Minibinder edits against a bacterial ferritin-like domain-containing protein

Target, a ferritin-like domain-containing protein from bacteria: MALFAPTFNNLNELFINELRDLYSAESQLIQALPKMAEAACDPRLKSAFESHLRETEEQARRLEEIFSGLGEKPTGETCKAMEGLVKESSEYVKAGGNPDVRDAGLIGAAQRVEHYEMAGYGTARALASRLGLSDIAQVLQKTLDEEAAADFKLTEIAEGEVNANASGA

Starting binder, 87 residues: GKSFEEIAEDMSYGEKAALIEALFKAAKNSKEARKLLKEAERYLAREYKKALEAKEAGEEGGEELYQEALDLRVFFHYLMFTYLYSQ

The two are predicted to dock like this:
């Protein structure tokens, strides 16, 4: 949440700012996901990053449609939080050494991205509802569902198959 | 000590949310609060999975369970970024 410089005189201005932050975050993630997929060694992780790239592209398009309906531009200040998260993930993309350990790092970095997205879309959804924008809130809910599922899938990959409890491995 | 799950067992949504926020406020100065927050994160993920399964199975009340579980995960991560990224 931004605590300086901008002035927000009503909830609508805050809402537009939150949407612009999310659009910057999605745009940055679209650039990062192909590199994460290429670096991933485990085929399930690679597939998860490739699938999430397609989801993230659609999520960015949903935001563009929302902005078009509001008569607002999707661009504004760069999302500083996502810049930091992408920078952390790029360190694992570039890392040498044991590829299984690198995959574990990529998973952790990716999950922190998903957690940020969940917080952001949750905030945007709450603001949309408060403003009486129920159709927009439903679109934001759809993306939020996807981010929550993506985070849970990464947990399953990290722990092996959580439901396969007989392995002992 | 009690695990987060043991503490939260009979709590309402609002009580769980209040506990989580109190733990985040204490986390800077308390190893126990930080431990309980890690347990809370895992607990919320498990409850999310159970609620999602109930919703997908079409169980009565499953949609409400899913939304509540999702909202608590959202709140947890909102607080994480609020308290850990606010310098």
């Amino acid at each position: 949440m931004a605590l300086f410089a901008p002035t927000f005189n009503n909830l609508n201005e805050l809402f537009i700012n939150e949407l612009r932050d999310l659009y910057s975050a999605e745009s940055q993630l679209i650039q990062a996901l192909p590199k994460m997929a290429e670096a991933a060694c485990d085929p399930r992780l690679k597939s998860a990053f490739e699938s999430h790239l397609r989801e993230t592209e659609e999520q960015a398009r949903r935001l563009e449609e929302i902005f078009s309906g509001l008569g607002e531009k999707p661009t504004g200040e760069t999302c500083k939080a996502m810049e930091g998260l992408v920078k952390e993930s790029s360190e694992y993309v570039k890392a040498g050494g044991n590829p299984d350990v690198r995959d574990a790092g990529l998973i952790g970095a990716a999950q922190r991205v998903e957690h940020y997205e969940m917080a952001g879309y949750g905030t945007a959804r709450a603001l949309a509802s408060r403003l009486g924008l129920s159709d927009i809130a439903q679109v934001l809910q759809k993306t939020l569902d996807e981010e929550a599922a993506a985070d849970f899938k990464l947990t399953e990959i990290a722990e092996g198959e959580v439901n396969a409890n007989a392995s002992g491995a | 000590g009690k695990s987060f799950e043991e503490i939260a067992e009979d709590m309402s949504y609002g009580e769980k949310a209040a506990l989580i926020e109190a733990l985040f406020k204490a986390a800077k100065n308390s190893k126990e609060a930080r431990k309980l927050l890690k347990e809370a994160e895992r607990y919320l993920a498990r409850e999310y999975k159970k609620a999602l399964e109930a919703k997908e199975a079409g169980e009565e009340g499953g949609e409400e369970l899913y939304q509540e579980a999702l909202d608590l995960r959202v709140f947890f991560h909102y607080l994480m970024f609020t308290y850990l990224y606010s310098q």

All structures and outcomes described here were predicted by computation, and none was measured.

Mutant 1. Under Y66I, the predicted interface became much weaker than that of the starting design, the first baseline. Y66, on binder helix 4, had rested against target D145 and hydrogen-bonded to it. Isoleucine, shorter and without a hydroxyl, made no lasting contact, which probably explains the loss. Binder Y48 and M80 also lost packing, although V74 reached target G122.

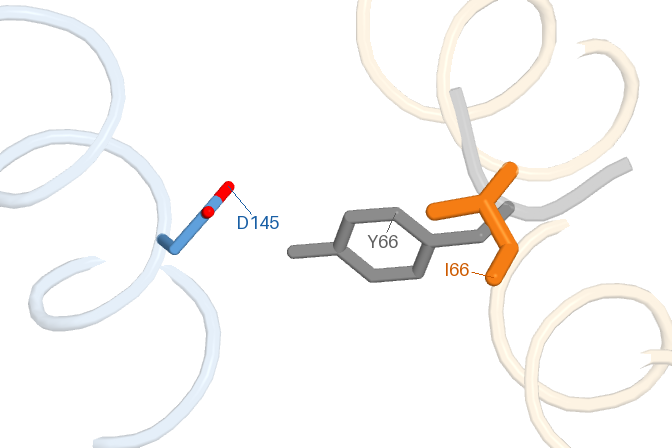
Y66I near target D145, with the old side chain in gray, the new one in orange and target residues in blue. These views use one predicted model apiece and draw its polar contacts as dashes; the text counts only contacts that most of the models share.

Mutant 2. H77F shifted predicted binding favorably and became the baseline. Both rings lay against target H115 and M118 from helix 4, and binder M80 lost its contact with H115. The gain may reflect a less polar ring being easier to bury beside methionine.

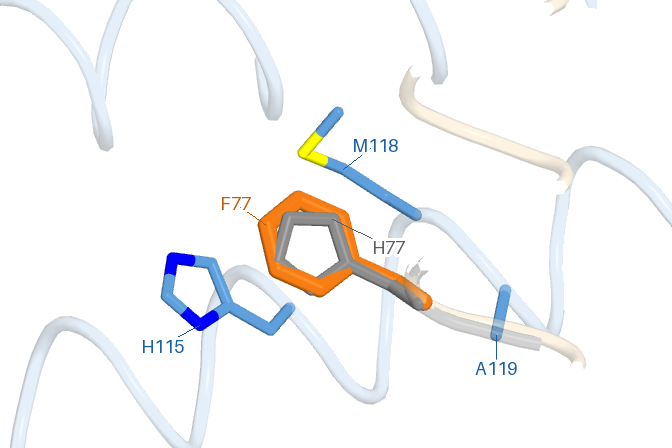
H77F with target H115, M118 and A119.

Mutant 3. The K49F variant was predicted to bind about as tightly as the baseline and was not kept. On helix 3, phenylalanine met target F152 just as lysine had. Binder Y48 lost its own contact with F152 while V74 gained one with G122, so the changes may have cancelled.

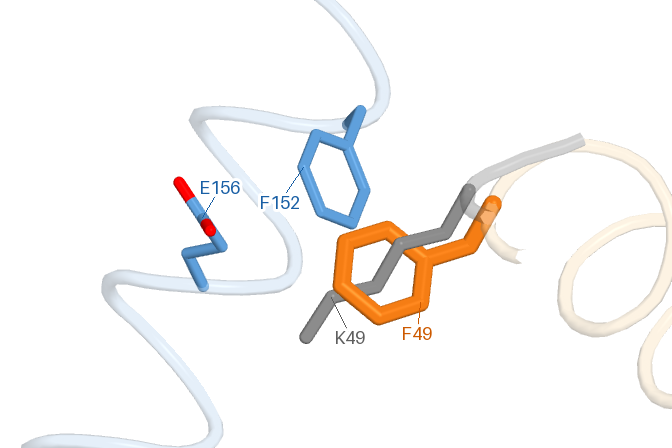
K49F with target F152 and E156.

Mutant 4. With D71F, the modelled interface was far weaker. D71, on helix 4, had formed a salt bridge with target R125. Phenylalanine could not pair with that positive charge and found no steady contact to compensate.

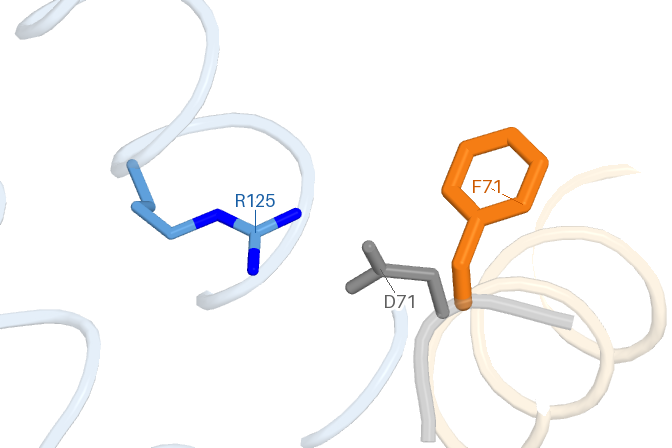
D71F with target R125.

Mutant 5. R73A/F77L, placed in the baseline, cut predicted binding sharply. R73, on helix 4, had packed against target M118 and formed a salt bridge with D151, and alanine did neither. Leucine at 77 still touched H115 and M118, but without a flat ring. Either edit, or both, could have been responsible.

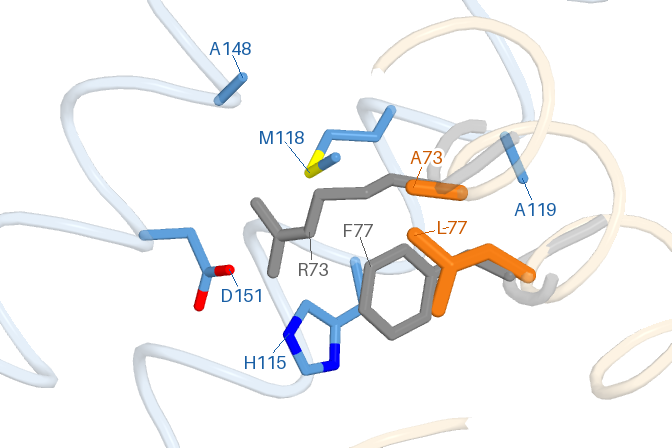
R73A/F77L with target H115, M118, A119, A148 and D151.

Mutant 6. The E41Q/Y66E variant was expected to bind far less tightly than the baseline. Position 41, on helix 3, only grazed target H115 before and after. Glutamate at 66 gave up the tyrosine's hydrogen bond and packing and put a negative charge beside target D145. Repulsion there was a plausible cause, consistent with the sensitivity of this position in mutant 1, though the edits were not separated.

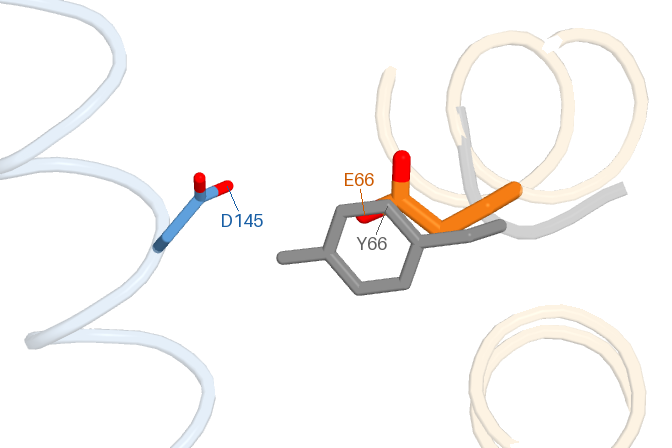
Y66E with target D145.

Mutant 7. Under Q67I/F77Y, the predicted interface was neither stronger nor weaker, and the baseline stayed. Isoleucine at 67, on helix 4, lost the glutamine's hydrogen bond to target Q141. Tyrosine at 77 kept the packing on H115 and M118 and added a hydrogen bond to H115. The two changes may have offset each other, or both may have mattered little.

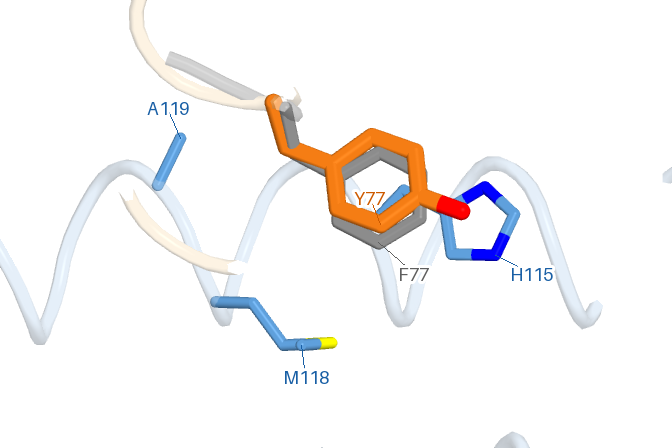
F77Y with target H115, M118 and A119.

Mutant 8. D71A shifted computed binding unfavorably. Alanine broke the salt bridge to target R125 and made no contact of its own. Since both a small and a large replacement had fared worse, the charge pair itself seemed valuable, and bulk may have added to the greater cost of D71F.

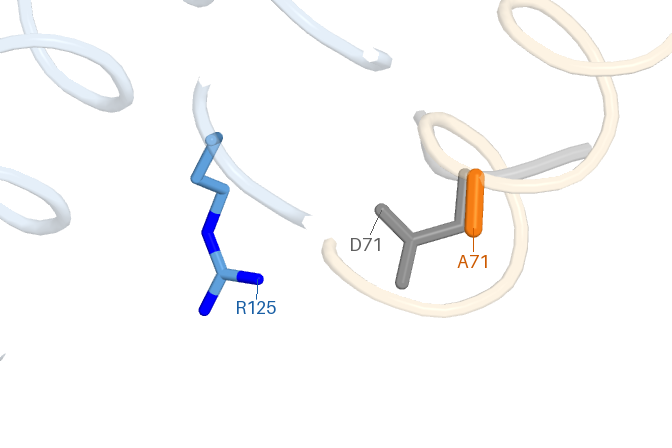
D71A with target R125.

Mutant 9. The V74A variant matched the baseline in predicted binding and was not carried forward. V74, on helix 4, had packed against target L144, whereas alanine only brushed M118, A119 and L144. Binder L52 came into contact with F152, and Y78 with A119, perhaps making up the difference.

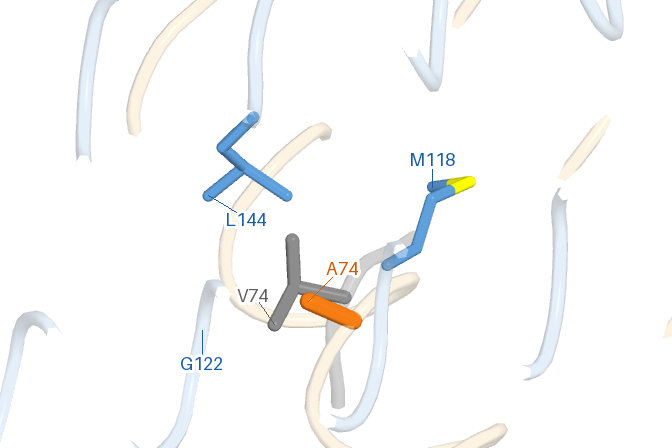
V74A with target M118, G122 and L144.

Mutant 10. Under Q67E/F77N, the modelled interface weakened greatly. Glutamate at 67 did not keep the hydrogen bond to target Q141. Asparagine at 77, small and polar, touched H115 but no longer M118. Mutant 7 had lost the Q141 bond without a net cost, which made the missing ring a likely contributor, although neither edit was tested alone.

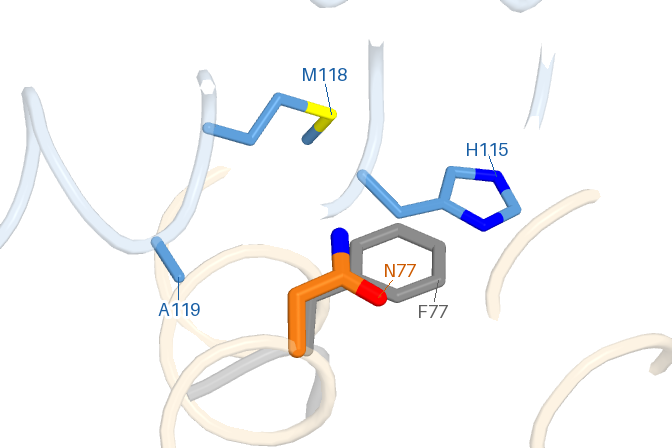
F77N with target H115, M118 and A119.

Mutant 11. F77I, placed in the baseline, lowered predicted binding by a wide margin. Isoleucine still met target H115 and M118, and binder F81 even gained packing on A119, so the contacts alone did not explain the result. This single edit suggested that hydrophobicity was not enough at 77, and that a flat ring fitted better than a branched chain.

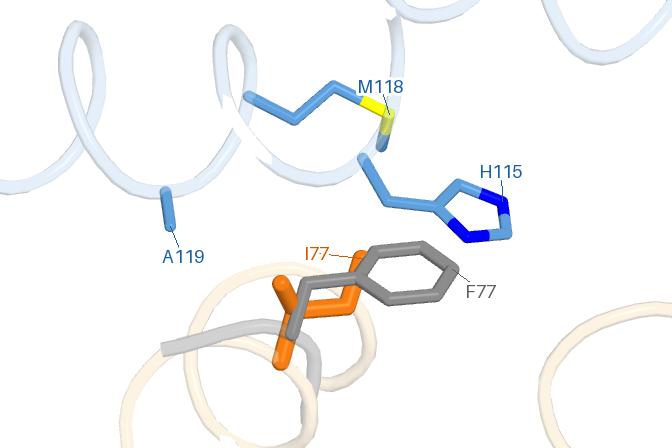
F77I with target H115, M118 and A119.

Mutant 12. The E41Y/F81Y variant was predicted to bind less tightly than the baseline. Tyrosine at 41 packed against target H115, which glutamate had hardly reached. Tyrosine at 81, on helix 4, kept the contacts with H115 and Y116 and added a hydrogen bond to the backbone of R112. These gains did not account for the decline, which could not be assigned to either edit.

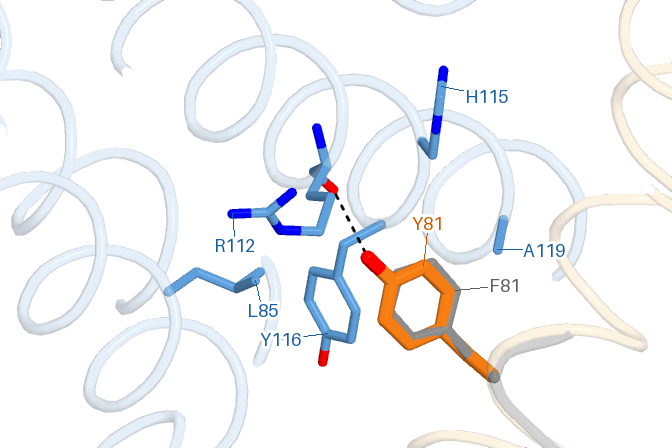
F81Y with target L85, R112, H115, Y116 and A119.

Mutant 13. With V74M, the computed interface became much weaker. Methionine lay against target G122 instead of L144, while binder L52 picked up F152. Because alanine had been tolerated with little packing on L144, the likelier problem was too long a side chain in a tight space between helices.

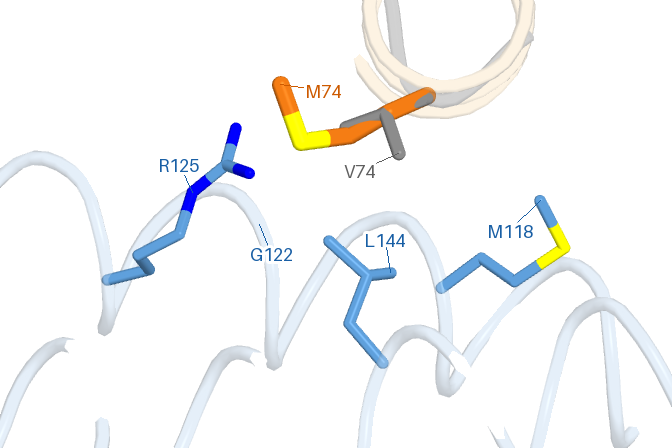
V74M with target M118, G122, R125 and L144.

Mutant 14. Y48W/T82K moved predicted binding in a favorable direction, and both edits entered the baseline. On helix 3, tryptophan kept the tyrosine's contacts with target A148 and F152 and extended to A149. Position 82, on helix 4, had no steady target contact as either residue. Elsewhere, binder R42 formed a salt bridge with target E159, and binder E41 hydrogen-bonded to H115 while coming near the like charge of D151. A broader ring covering the small alanines was a plausible source of the gain, but Y48W was not tested alone.

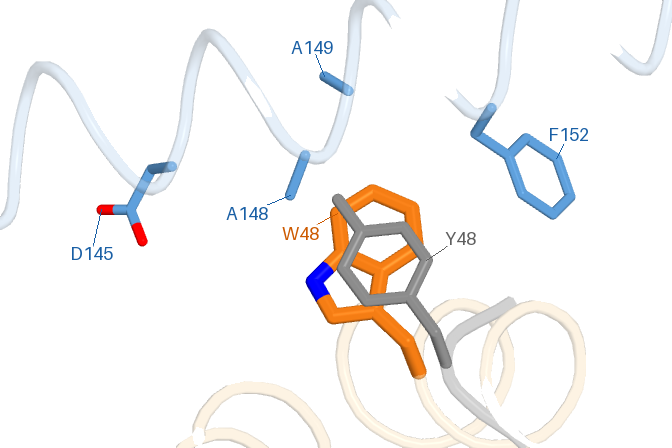
Y48W with target D145, A148, A149 and F152.

Mutant 15. The F77Y variant was expected to bind about as tightly as the new baseline and was not kept. Tyrosine again packed on target H115 and M118 and hydrogen-bonded to H115. Binder E41 lost both its bond to H115 and its close approach to D151. The ring therefore seemed to matter more than the hydroxyl, which also hinted that Q67I had cost little in mutant 7.

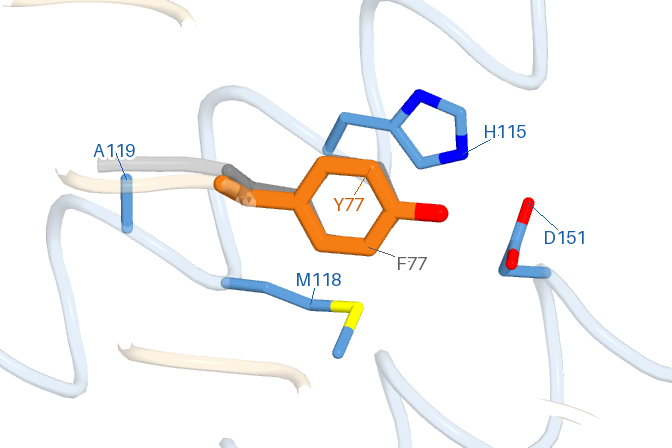
F77Y with target H115, M118, A119 and D151.

Mutant 16. Under L70K, the predicted interface was far weaker. L70, on helix 4, had packed against target L144, and with lysine there the binder could not be placed on the target with confidence. Burying a charge at a hydrophobic contact was a likely cause, but the new contacts were too uncertain to interpret.

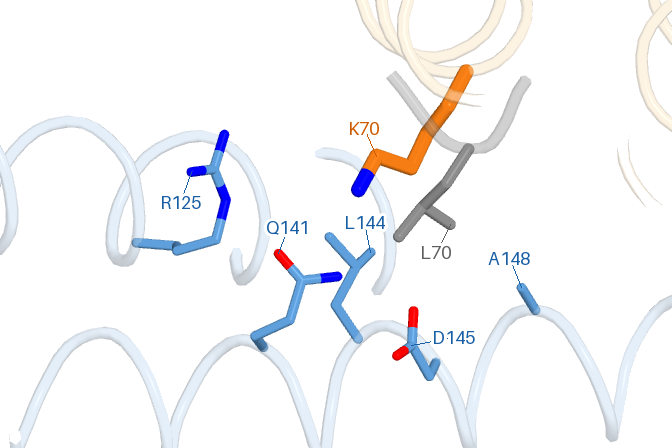
L70K with target R125, Q141, L144, D145 and A148.

The best design was mutant 14, carrying Y48W/H77F/T82K. Its predicted binding was far better than that of the start, and its interface was modelled with confidence.

Final binder: GKSFEEIAEDMSYGEKAALIEALFKAAKNSKEARKLLKEAERYLAREWKKALEAKEAGEEGGEELYQEALDLRVFFFYLMFKYLYSQ

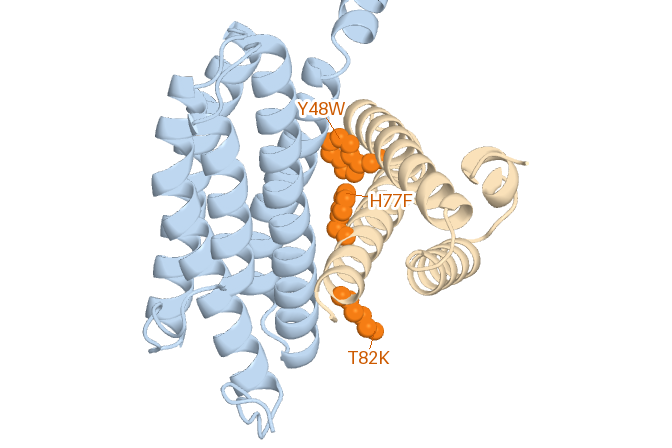
The final complex, with the target in pale blue, the binder in pale orange and side chains that differ from the start as orange spheres.

For this target, the predictions favored a binder that laid aromatic rings from helices 3 and 4 on the target's helices and matched the charges around them. Binder position 77 did best with phenylalanine or tyrosine against target H115 and M118, with F81 alongside on H115 and Y116. Tryptophan at 48 covered target A148, A149 and F152, though its benefit was seen only together with T82K. Leucine at 70 and a small residue at 74, valine or alanine, suited the area around target L144. The favored polar pairs were binder Y66 with target D145 and binder D71 with target R125, and probably binder R73 with target D151. Positions 49 and 67 appeared more tolerant.

The predictions argued against dropping the ring at 66 or 77, removing the acid at 71, lengthening the side chain at 74 or putting lysine at 70, and probably against placing an acid beside target D145. Added hydrogen bonds did not by themselves improve predicted binding.